# Substitutions in a minibinder against Lapidilactobacillus cysteine desulfurase

The starting design was an 81-residue helical minibinder that lay with its third helix across strands and loops of a cysteine desulfurase from Lapidilactobacillus. All structures and outcomes were computed rather than measured, each effect coming from a comparison of predicted interfaces.

Target sequence: MAKDEVKVLGDERVFKISSKIKKYALLDVGFVKSNRGRFQLERPLNGETPYGASYKLKVTIGEDLDTLKMAVTDPSGLKAVNIFKDEKNVSVVEQFNFQIENLVERDILVVAPA

Starting binder sequence: NPPGETREERIARVDRELEERLEEVAEQFRKYHKEGDEEKMEEALNEFFPFILEKVKESGNEESKFDYALEANFARQEVQN

This is the structural model for those sequences.
């Protein structure tokens, strides 16, 4: 898989860096530039409770805007989890899709069909 | 920590140790995938996460935790594709 593309565990879609991507858009949506120059985003995927983090969306885009990594993890931010398997995760999946839609609208990502 | 090590040098040393261990884990993924041993791949991944936490605590660089967690999960997915 090309370095500017990623699949999330349990999701059939392919996410790719948008050809329109700009550094200011990354910062505007909440990416933080790391000491190594990578852009990192971490968002809690709270279904009905905005105060507690159950799962986390993590996104990394390389300094040159050509490398994409993305996962949904457990609350520790370490282990990737499949949020699509469990019917209890409907709200979490909705939050995940909302975050993806925001990134697409801001010309950060594009999505291939599932 | 080595005497006279700066914070920047500690971060670099710890990251090098993380890179080396990640490479070993990626080799284990390839081996266990060829053997069809999904349980051993999961064990290797689960052993790497505590190693990340230990090394991040040593360097104090939370950025490495974010980076190496994603790298490990990605390395596993690459083998399975």
């Amino acid at each position: 898989m090309a370095k500017d593309e990623v699949k999330v565990l349990g999701d059939e879609r392919v996410f790719k860096i948008s050809s329109k991507i700009k550094k200011y858009a990354l910062l505007d949506v909440g990416f933080v530039k790391s000491n190594r120059g990578r852009f990192q985003l971490e968002r809690p995927l709270n279904g009905e409770t905005p105060y507690g983090a159950s799962y986390k969306l993590k996104v990394t885009i390389g300094e040159d805007l050509d490398t994409l990594k993305m996962a949904v993890t457990d609350p520790s931010g370490l282990k990737a989890v499949n949020i699509f398997k469990d019917e209890k995760n409907v709200s979490v999946v909705e939050q995940f899709n909302f975050q993806i839609e925001n990134l697409v609208e801001r010309d950060i990502l594009v999505v291939a069909p599932a | 920590n080595p005497p006279g090590e700066t914070r920047e040098e500690r971060i670099a040393r710890v990251d090098r140790e993380l890179e080396e261990r990640l490479e070993e884990v990626a080799e284990q993924f390839r081996k266990y995938h060829k053997e069809g041993d999904e349980e051993k791949m999961e064990e290797a991944l689960n052993e790497f996460f505590p190693f990340i936490l230990e090394k991040v605590k040593e360097s104090g660089n939370e950025e490495s935790k974010f980076d190496y967690a994603l790298e490990a999960n990605f390395a596993r997915q690459e083998v399975q594709n």

Residues belong to the binder unless marked as the target's. Along helix 3, F66, L70 and F74 made nonpolar contacts, D67 and E71 paired with target R38 and K69, and N73 and Q77 hydrogen-bonded to the target backbone. F49, L53, K65 and A69 gathered around target L78. E42 and N46 in helix 2 engaged target K79, while D15 in helix 1 formed a salt bridge with target R36. Each mutant was compared with the parent sequence, the best design up to that point.

## 1. F74M

F74M was predicted to stabilize the complex and was carried forward. Methionine lay against target V6 and K69, as phenylalanine had. Elsewhere, F66 moved from target Q40 and L41 to target L78, which L53 released, and L45 reached target K79. The more flexible side chain may have let helix 3 settle more favorably.

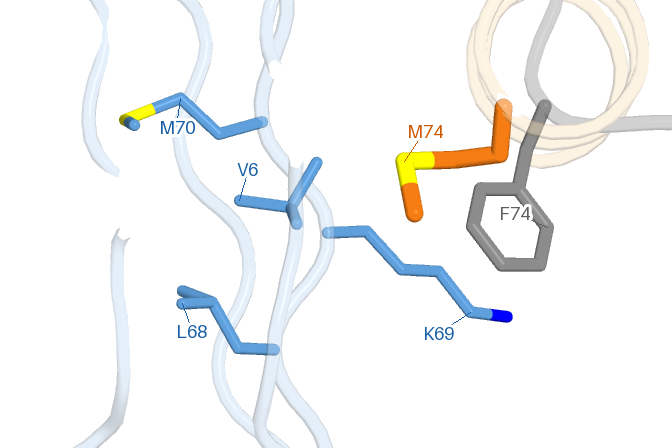
F74M beside target V6 and K69, with the old side chain gray, the new one orange and target residues blue. These views use one predicted model apiece and draw its polar contacts as dashes; the discussion ignores those that don't recur across predictions.

## 2. R76M

R76M was predicted to diminish binding. This helix 3 arginine only grazed target L9, and methionine only grazed target L9 and A80. Such marginal contacts did not explain the decline.

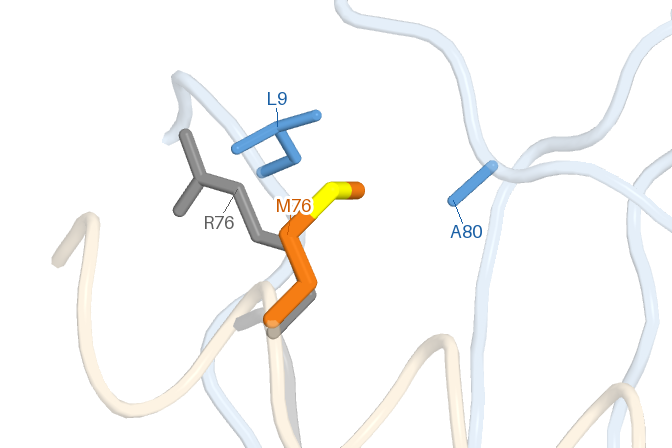
R76M with target L9 and A80.

## 3. F49Y + M74S

With F49Y + M74S, the modelled interface deteriorated sharply. Tyrosine preserved the helix 2 packing against target L78 and K79, but serine lost target V6 and scarcely reached target K69. Either the lost nonpolar surface or the added tyrosine hydroxyl could have been costly.

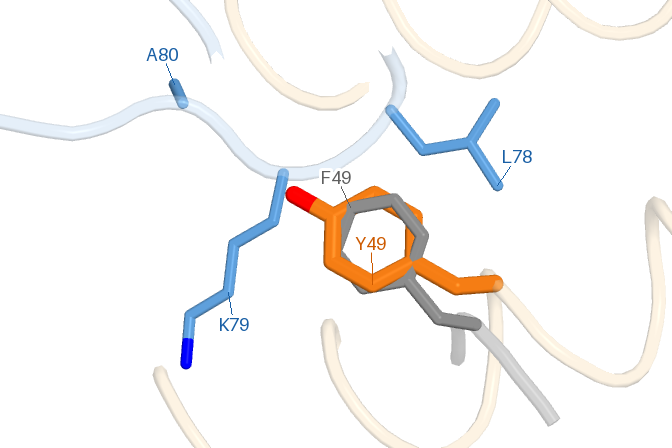
F49Y beside target L78, K79 and A80.

## 4. F66S + N73L + E78I

F66S + N73L + E78I was predicted to destabilize the complex greatly, and the binder could not be placed reliably. The substitutions removed the ring resting on target G77 and L78 and the amide bonded to the backbone of target L78 and A80. E78 had merely brushed target M1, making it a less likely cause.

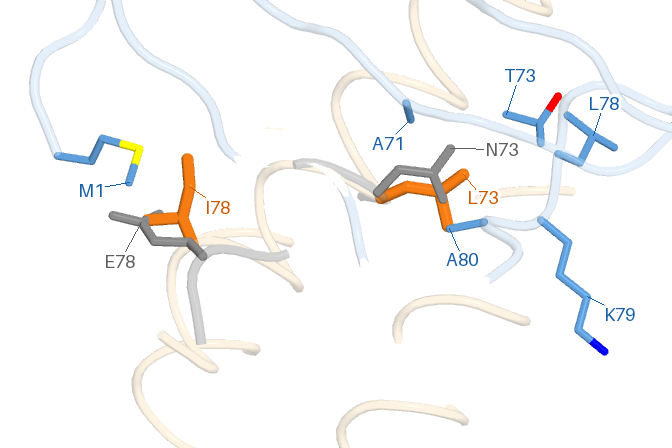
N73L and E78I with target M1, A71, L78 and A80.

## 5. N73Y

Computed binding went down steeply with N73Y, and no dependable binding position emerged. Asparagine had fitted against target A71 and A80 while hydrogen-bonding to the loop backbone. Tyrosine was probably too bulky for that space and unable to reproduce the bonds.

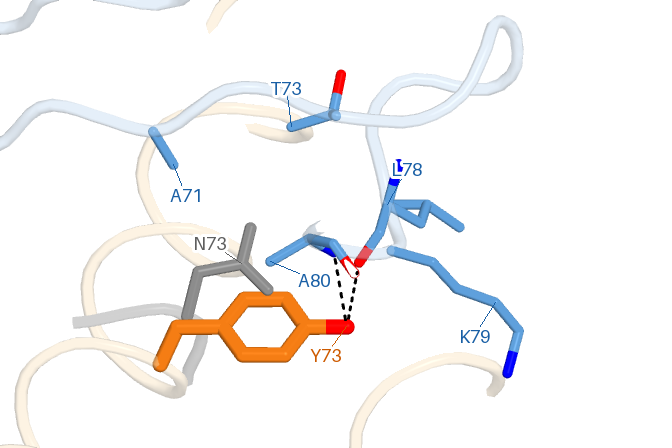
N73Y among target A71, T73, L78 and A80.

## 6. L45F + Q77H

The L45F + Q77H mutant was predicted to bind far worse. Position 45 still touched target K79. Glutamine at 77 had bonded to the backbone of target K7, L9 and M70, whereas histidine, though still packed there, kept only the bond to target K7. A rigid ring may substitute poorly for a flexible amide, although neither substitution was tested alone.

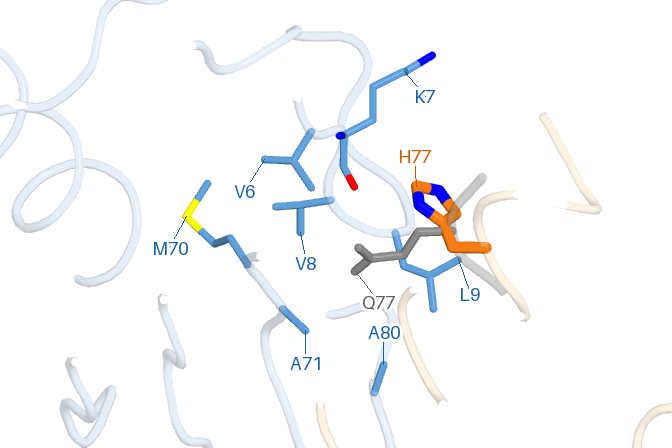
Q77H beside target K7, V8, L9 and M70.

## 7. F66L

F66L was predicted to diminish binding greatly. Phenylalanine had rested on the loop at target G77 and L78, while leucine lay against target Q40 and K58 in the strands. Farther along the helix, Q77 lost its packing with target V8 and its bond to target L9, suggesting that the large ring helped seat helix 3.

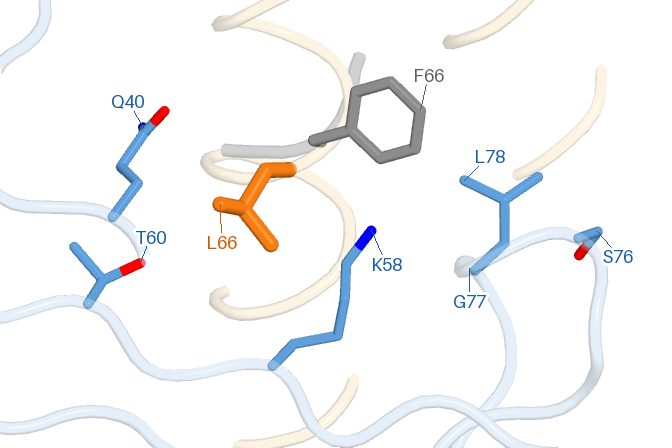
F66L with target Q40, K58, G77 and L78.

## 8. F49A + K65R + F66L

The modelled interface deteriorated severely with F49A + K65R + F66L, leaving the binder's placement uncertain. Each replaced residue had touched target L78, so the enclosure around that leucine probably suffered. F66L had been very damaging alone, and the share of the other substitutions was unresolved.

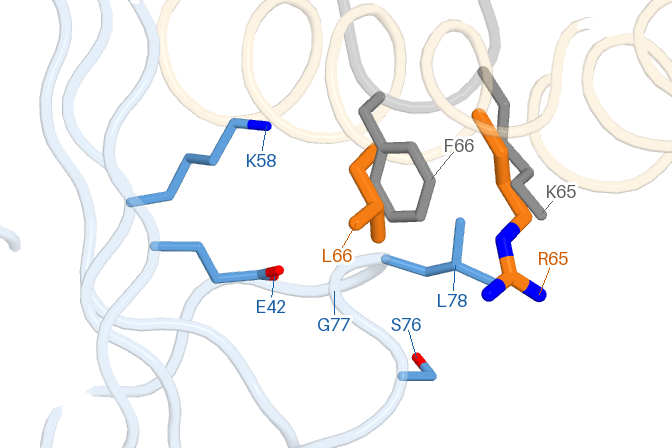
F66L and K65R near target K58, G77 and L78.

## 9. Q77D

Q77D was predicted to destabilize the complex substantially. Aspartate lost the backbone bonds to target K7, L9 and M70 and made only glancing contact. Being shorter, and unable to donate hydrogen bonds when charged, it was probably ill suited to this exposed backbone.

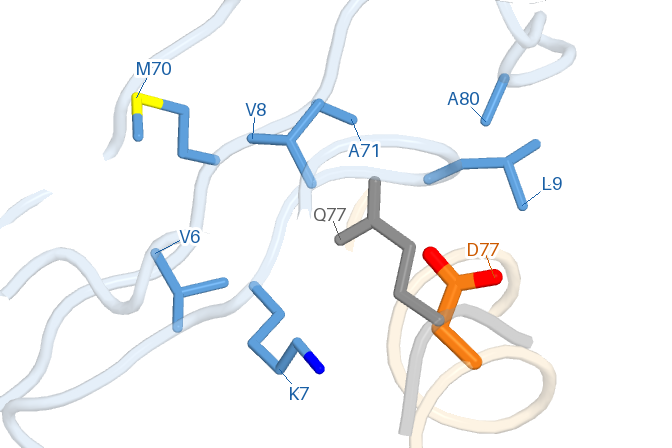
Q77D beside target K7, L9 and M70.

## 10. N73E + Q77Y

N73E + Q77Y sent computed binding far down, with no trustworthy arrangement of the complex. The amides that had gripped the target backbone gave way to a carboxylate and a bulky ring. Earlier single substitutions had shown both sites to be sensitive, so either could have been responsible.

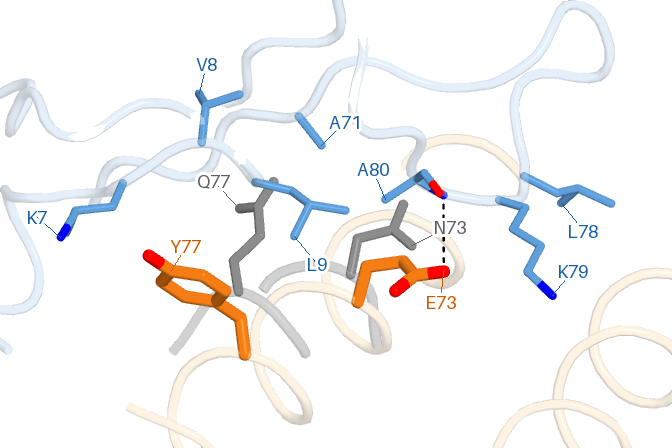
Q77Y and N73E with target K7, L9, L78 and A80.

## 11. N73I

The N73I mutant was predicted to bind worse. Isoleucine still packed against target A71 and A80 but could not bond to the backbone of target L78 and A80. Its smaller size may explain why it fared less badly than tyrosine, yet packing apparently did not make up for the hydrogen bonds.

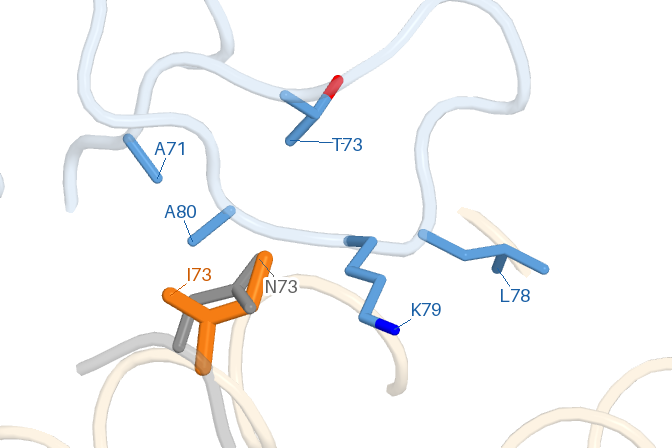
N73I among target A71, L78 and A80.

## 12. L70A + N73M

L70A + N73M was predicted to diminish binding drastically, and its docking was too uncertain for contacts to be assigned. Alanine shortened a side chain that had leaned on target K69, and methionine removed the amide at 73. The latter loss fitted the earlier pattern but was not isolated here.

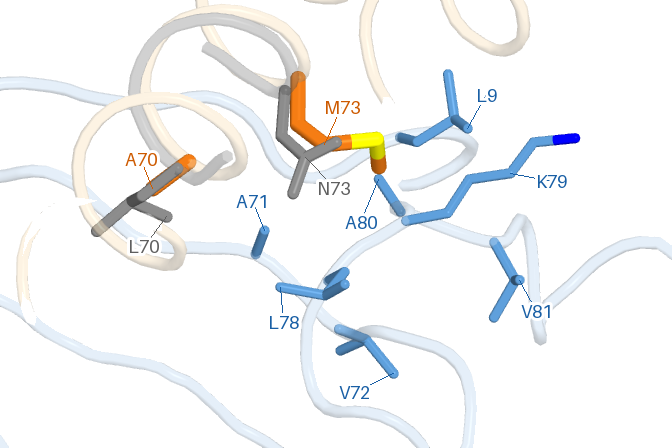
N73M and L70A near target L9, A71, L78 and A80, with the mutant laid onto the pose of the parent sequence.

## 13. M74S

Computed binding went down with M74S. Serine touched target K69 but no longer target V6, and Q77 loosened its hold on target V8 and L9. A longer nonpolar side chain seemed necessary to span this site. The decline was milder than with F49Y + M74S, suggesting that tyrosine had added a cost in that pair.

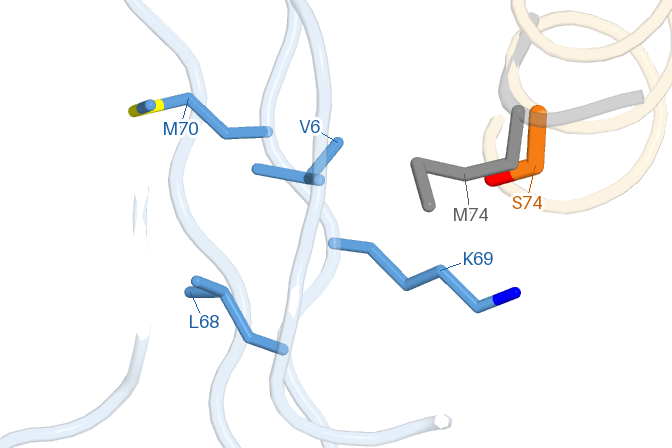
M74S beside target V6 and K69.

## 14. L45K + K65T + F66P

L45K + K65T + F66P was predicted to destabilize the complex severely, and no reliable pose was found. Proline probably distorted helix 3 besides removing the ring, threonine shortened a side chain touching target L78, and lysine at 45 may have repelled target K79. These effects could not be separated.

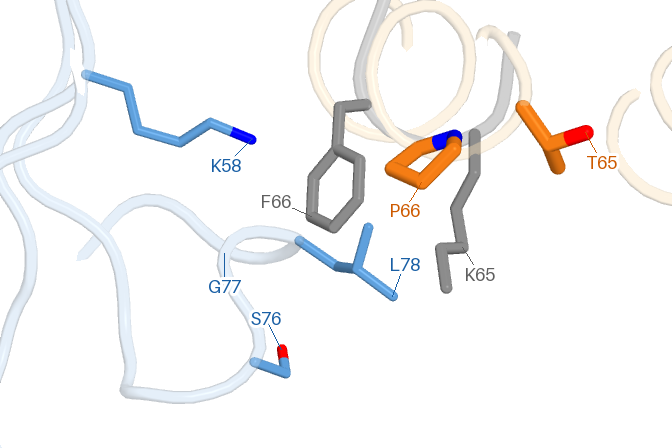
F66P and K65T near target K58, G77 and L78.

## 15. D67E + Q80L

D67E + Q80L was predicted to boost binding, and this mutant became the parent sequence. Glutamate retained aspartate's salt bridges with target R36 and R38 and its hydrogen bond to target Q40. Leucine gave up glutamine's backbone bonds to target K7, V8 and G10 and only skimmed target L9. Meanwhile, F66 gained target K58, and R76 bonded to the backbone of target A80. The longer acid may have reached the arginines more comfortably, but the contacts did not clearly explain the gain or assign it to either substitution.

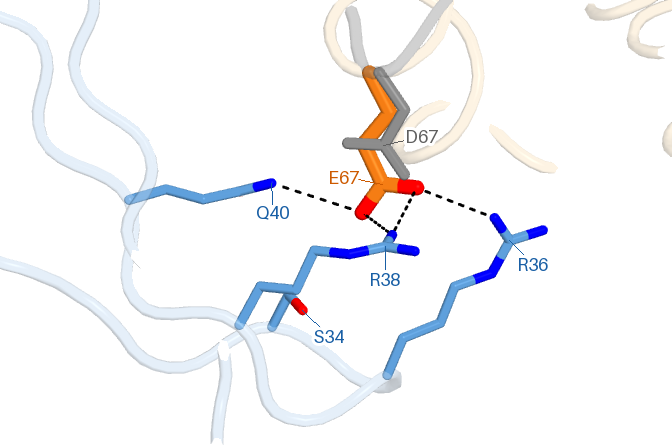
D67E with target R36, R38 and Q40.

## 16. E42R

The modelled interface deteriorated with E42R. The salt bridge from helix 2 to target K79 disappeared, and arginine found no lasting partner. L45 and N73 also lost their packing against that lysine, suggesting that the acid had helped hold it in place.

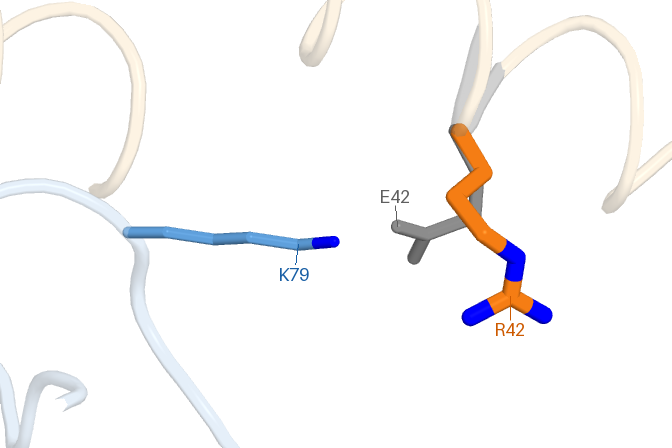
E42R near target K79.

## 17. V56I + A69G + R76M

The V56I + A69G + R76M mutant was predicted to bind worse. Position 56 in helix 2 had no persistent target contact before or after. Glycine nearly lost alanine's contact with target L78 and may have weakened helix 3. Methionine removed a positive charge near target K79 but traded a backbone bond to target A80 for packing. No single cause was established.

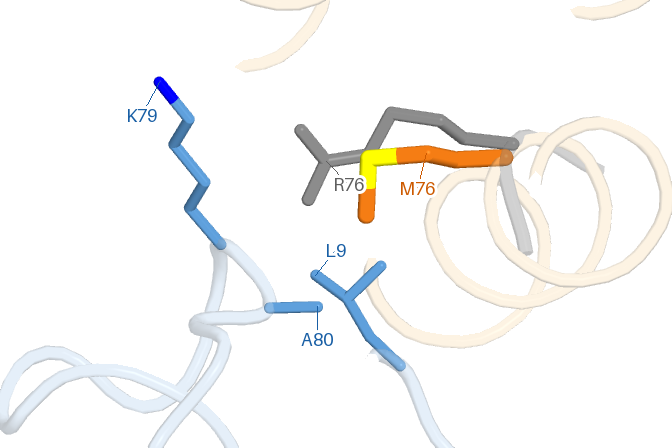
R76M with target L9, K79 and A80.

## 18. D15Q

Computed binding was essentially unchanged by D15Q, and the parent sequence was retained. The salt bridge from helix 1 to target R36 dwindled to a faint contact. It may have been dispensable because E67 also paired with that arginine.

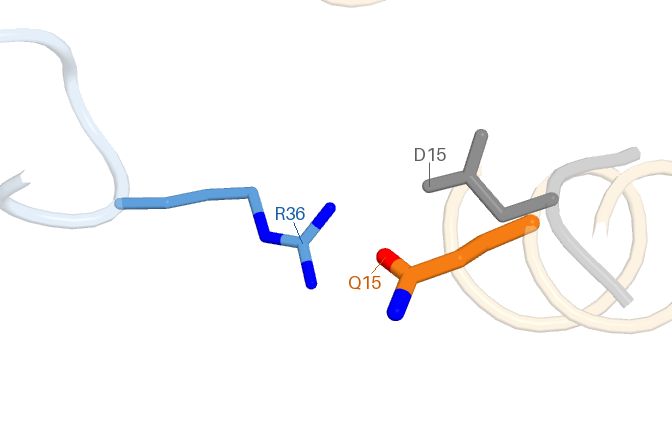
D15Q beside target R36.

## 19. V25L + F29L + R76M

With V25L + F29L + R76M, the modelled interface improved, and all three substitutions were kept. Neither helix 1 position engaged the target steadily, before or after. Methionine removed the like charge near target K79 and the bond to target A80, leaving only light contact. L53 regained target L78, F66 left that loop for target Q40, and E63 bonded to the backbone of target R36. Since earlier mutants carrying R76M had fared worse, altered packing within the binder may have contributed, although the helix 1 substitutions were never tested separately.

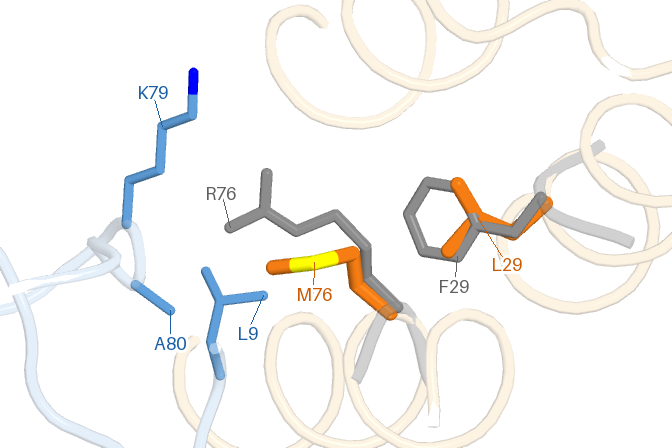
R76M and F29L with target L9, K79 and A80.

## The final design

Mutant 19 was the best overall and was predicted to bind far better than the starting design, with a confidently modelled interface. It carried V25L + F29L + D67E + M74 from the F74M substitution, together with R76M + Q80L.

Final binder sequence: NPPGETREERIARVDRELEERLEELAEQLRKYHKEGDEEKMEEALNEFFPFILEKVKESGNEESKFEYALEANMAMQEVLN

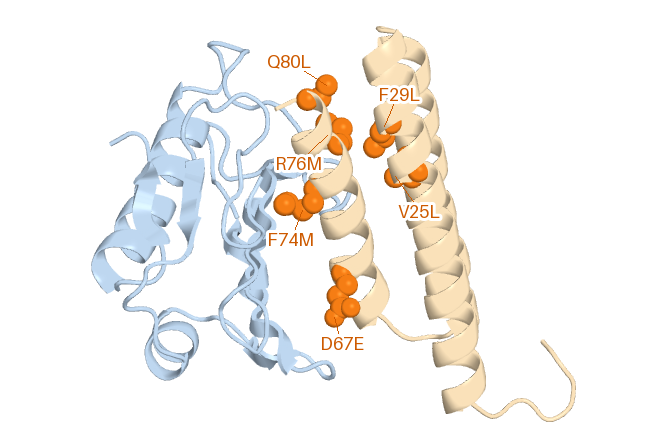
The whole final complex, with the target pale blue, the binder pale orange and side chains that differ from the start as orange spheres.

## What the predictions favored

The predictions most consistently favored amides at binder positions 73 and 77: asparagine for the backbone of target L78 and A80, and glutamine for that of target K7, L9 and M70. Every mutant altering either fared worse. Nonpolar preferences depended on the site, with phenylalanine favored over leucine at 66, but methionine over both phenylalanine and serine at 74. Keeping F49, K65 and A69 around target L78, and L70 against the strands, also appeared favorable, although that evidence came from combined substitutions.

The target's basic residues were matched by acids: E42 for target K79, E67 for target R36 and R38, and the untested E71 for target K69. The acid at 15 mattered little. The predictions argued against bulky or nonpolar replacements at 73, a short acid at 77, smaller side chains at 66, serine at 74 and a positive charge at 42. Less directly, they also disfavored proline or glycine within helix 3.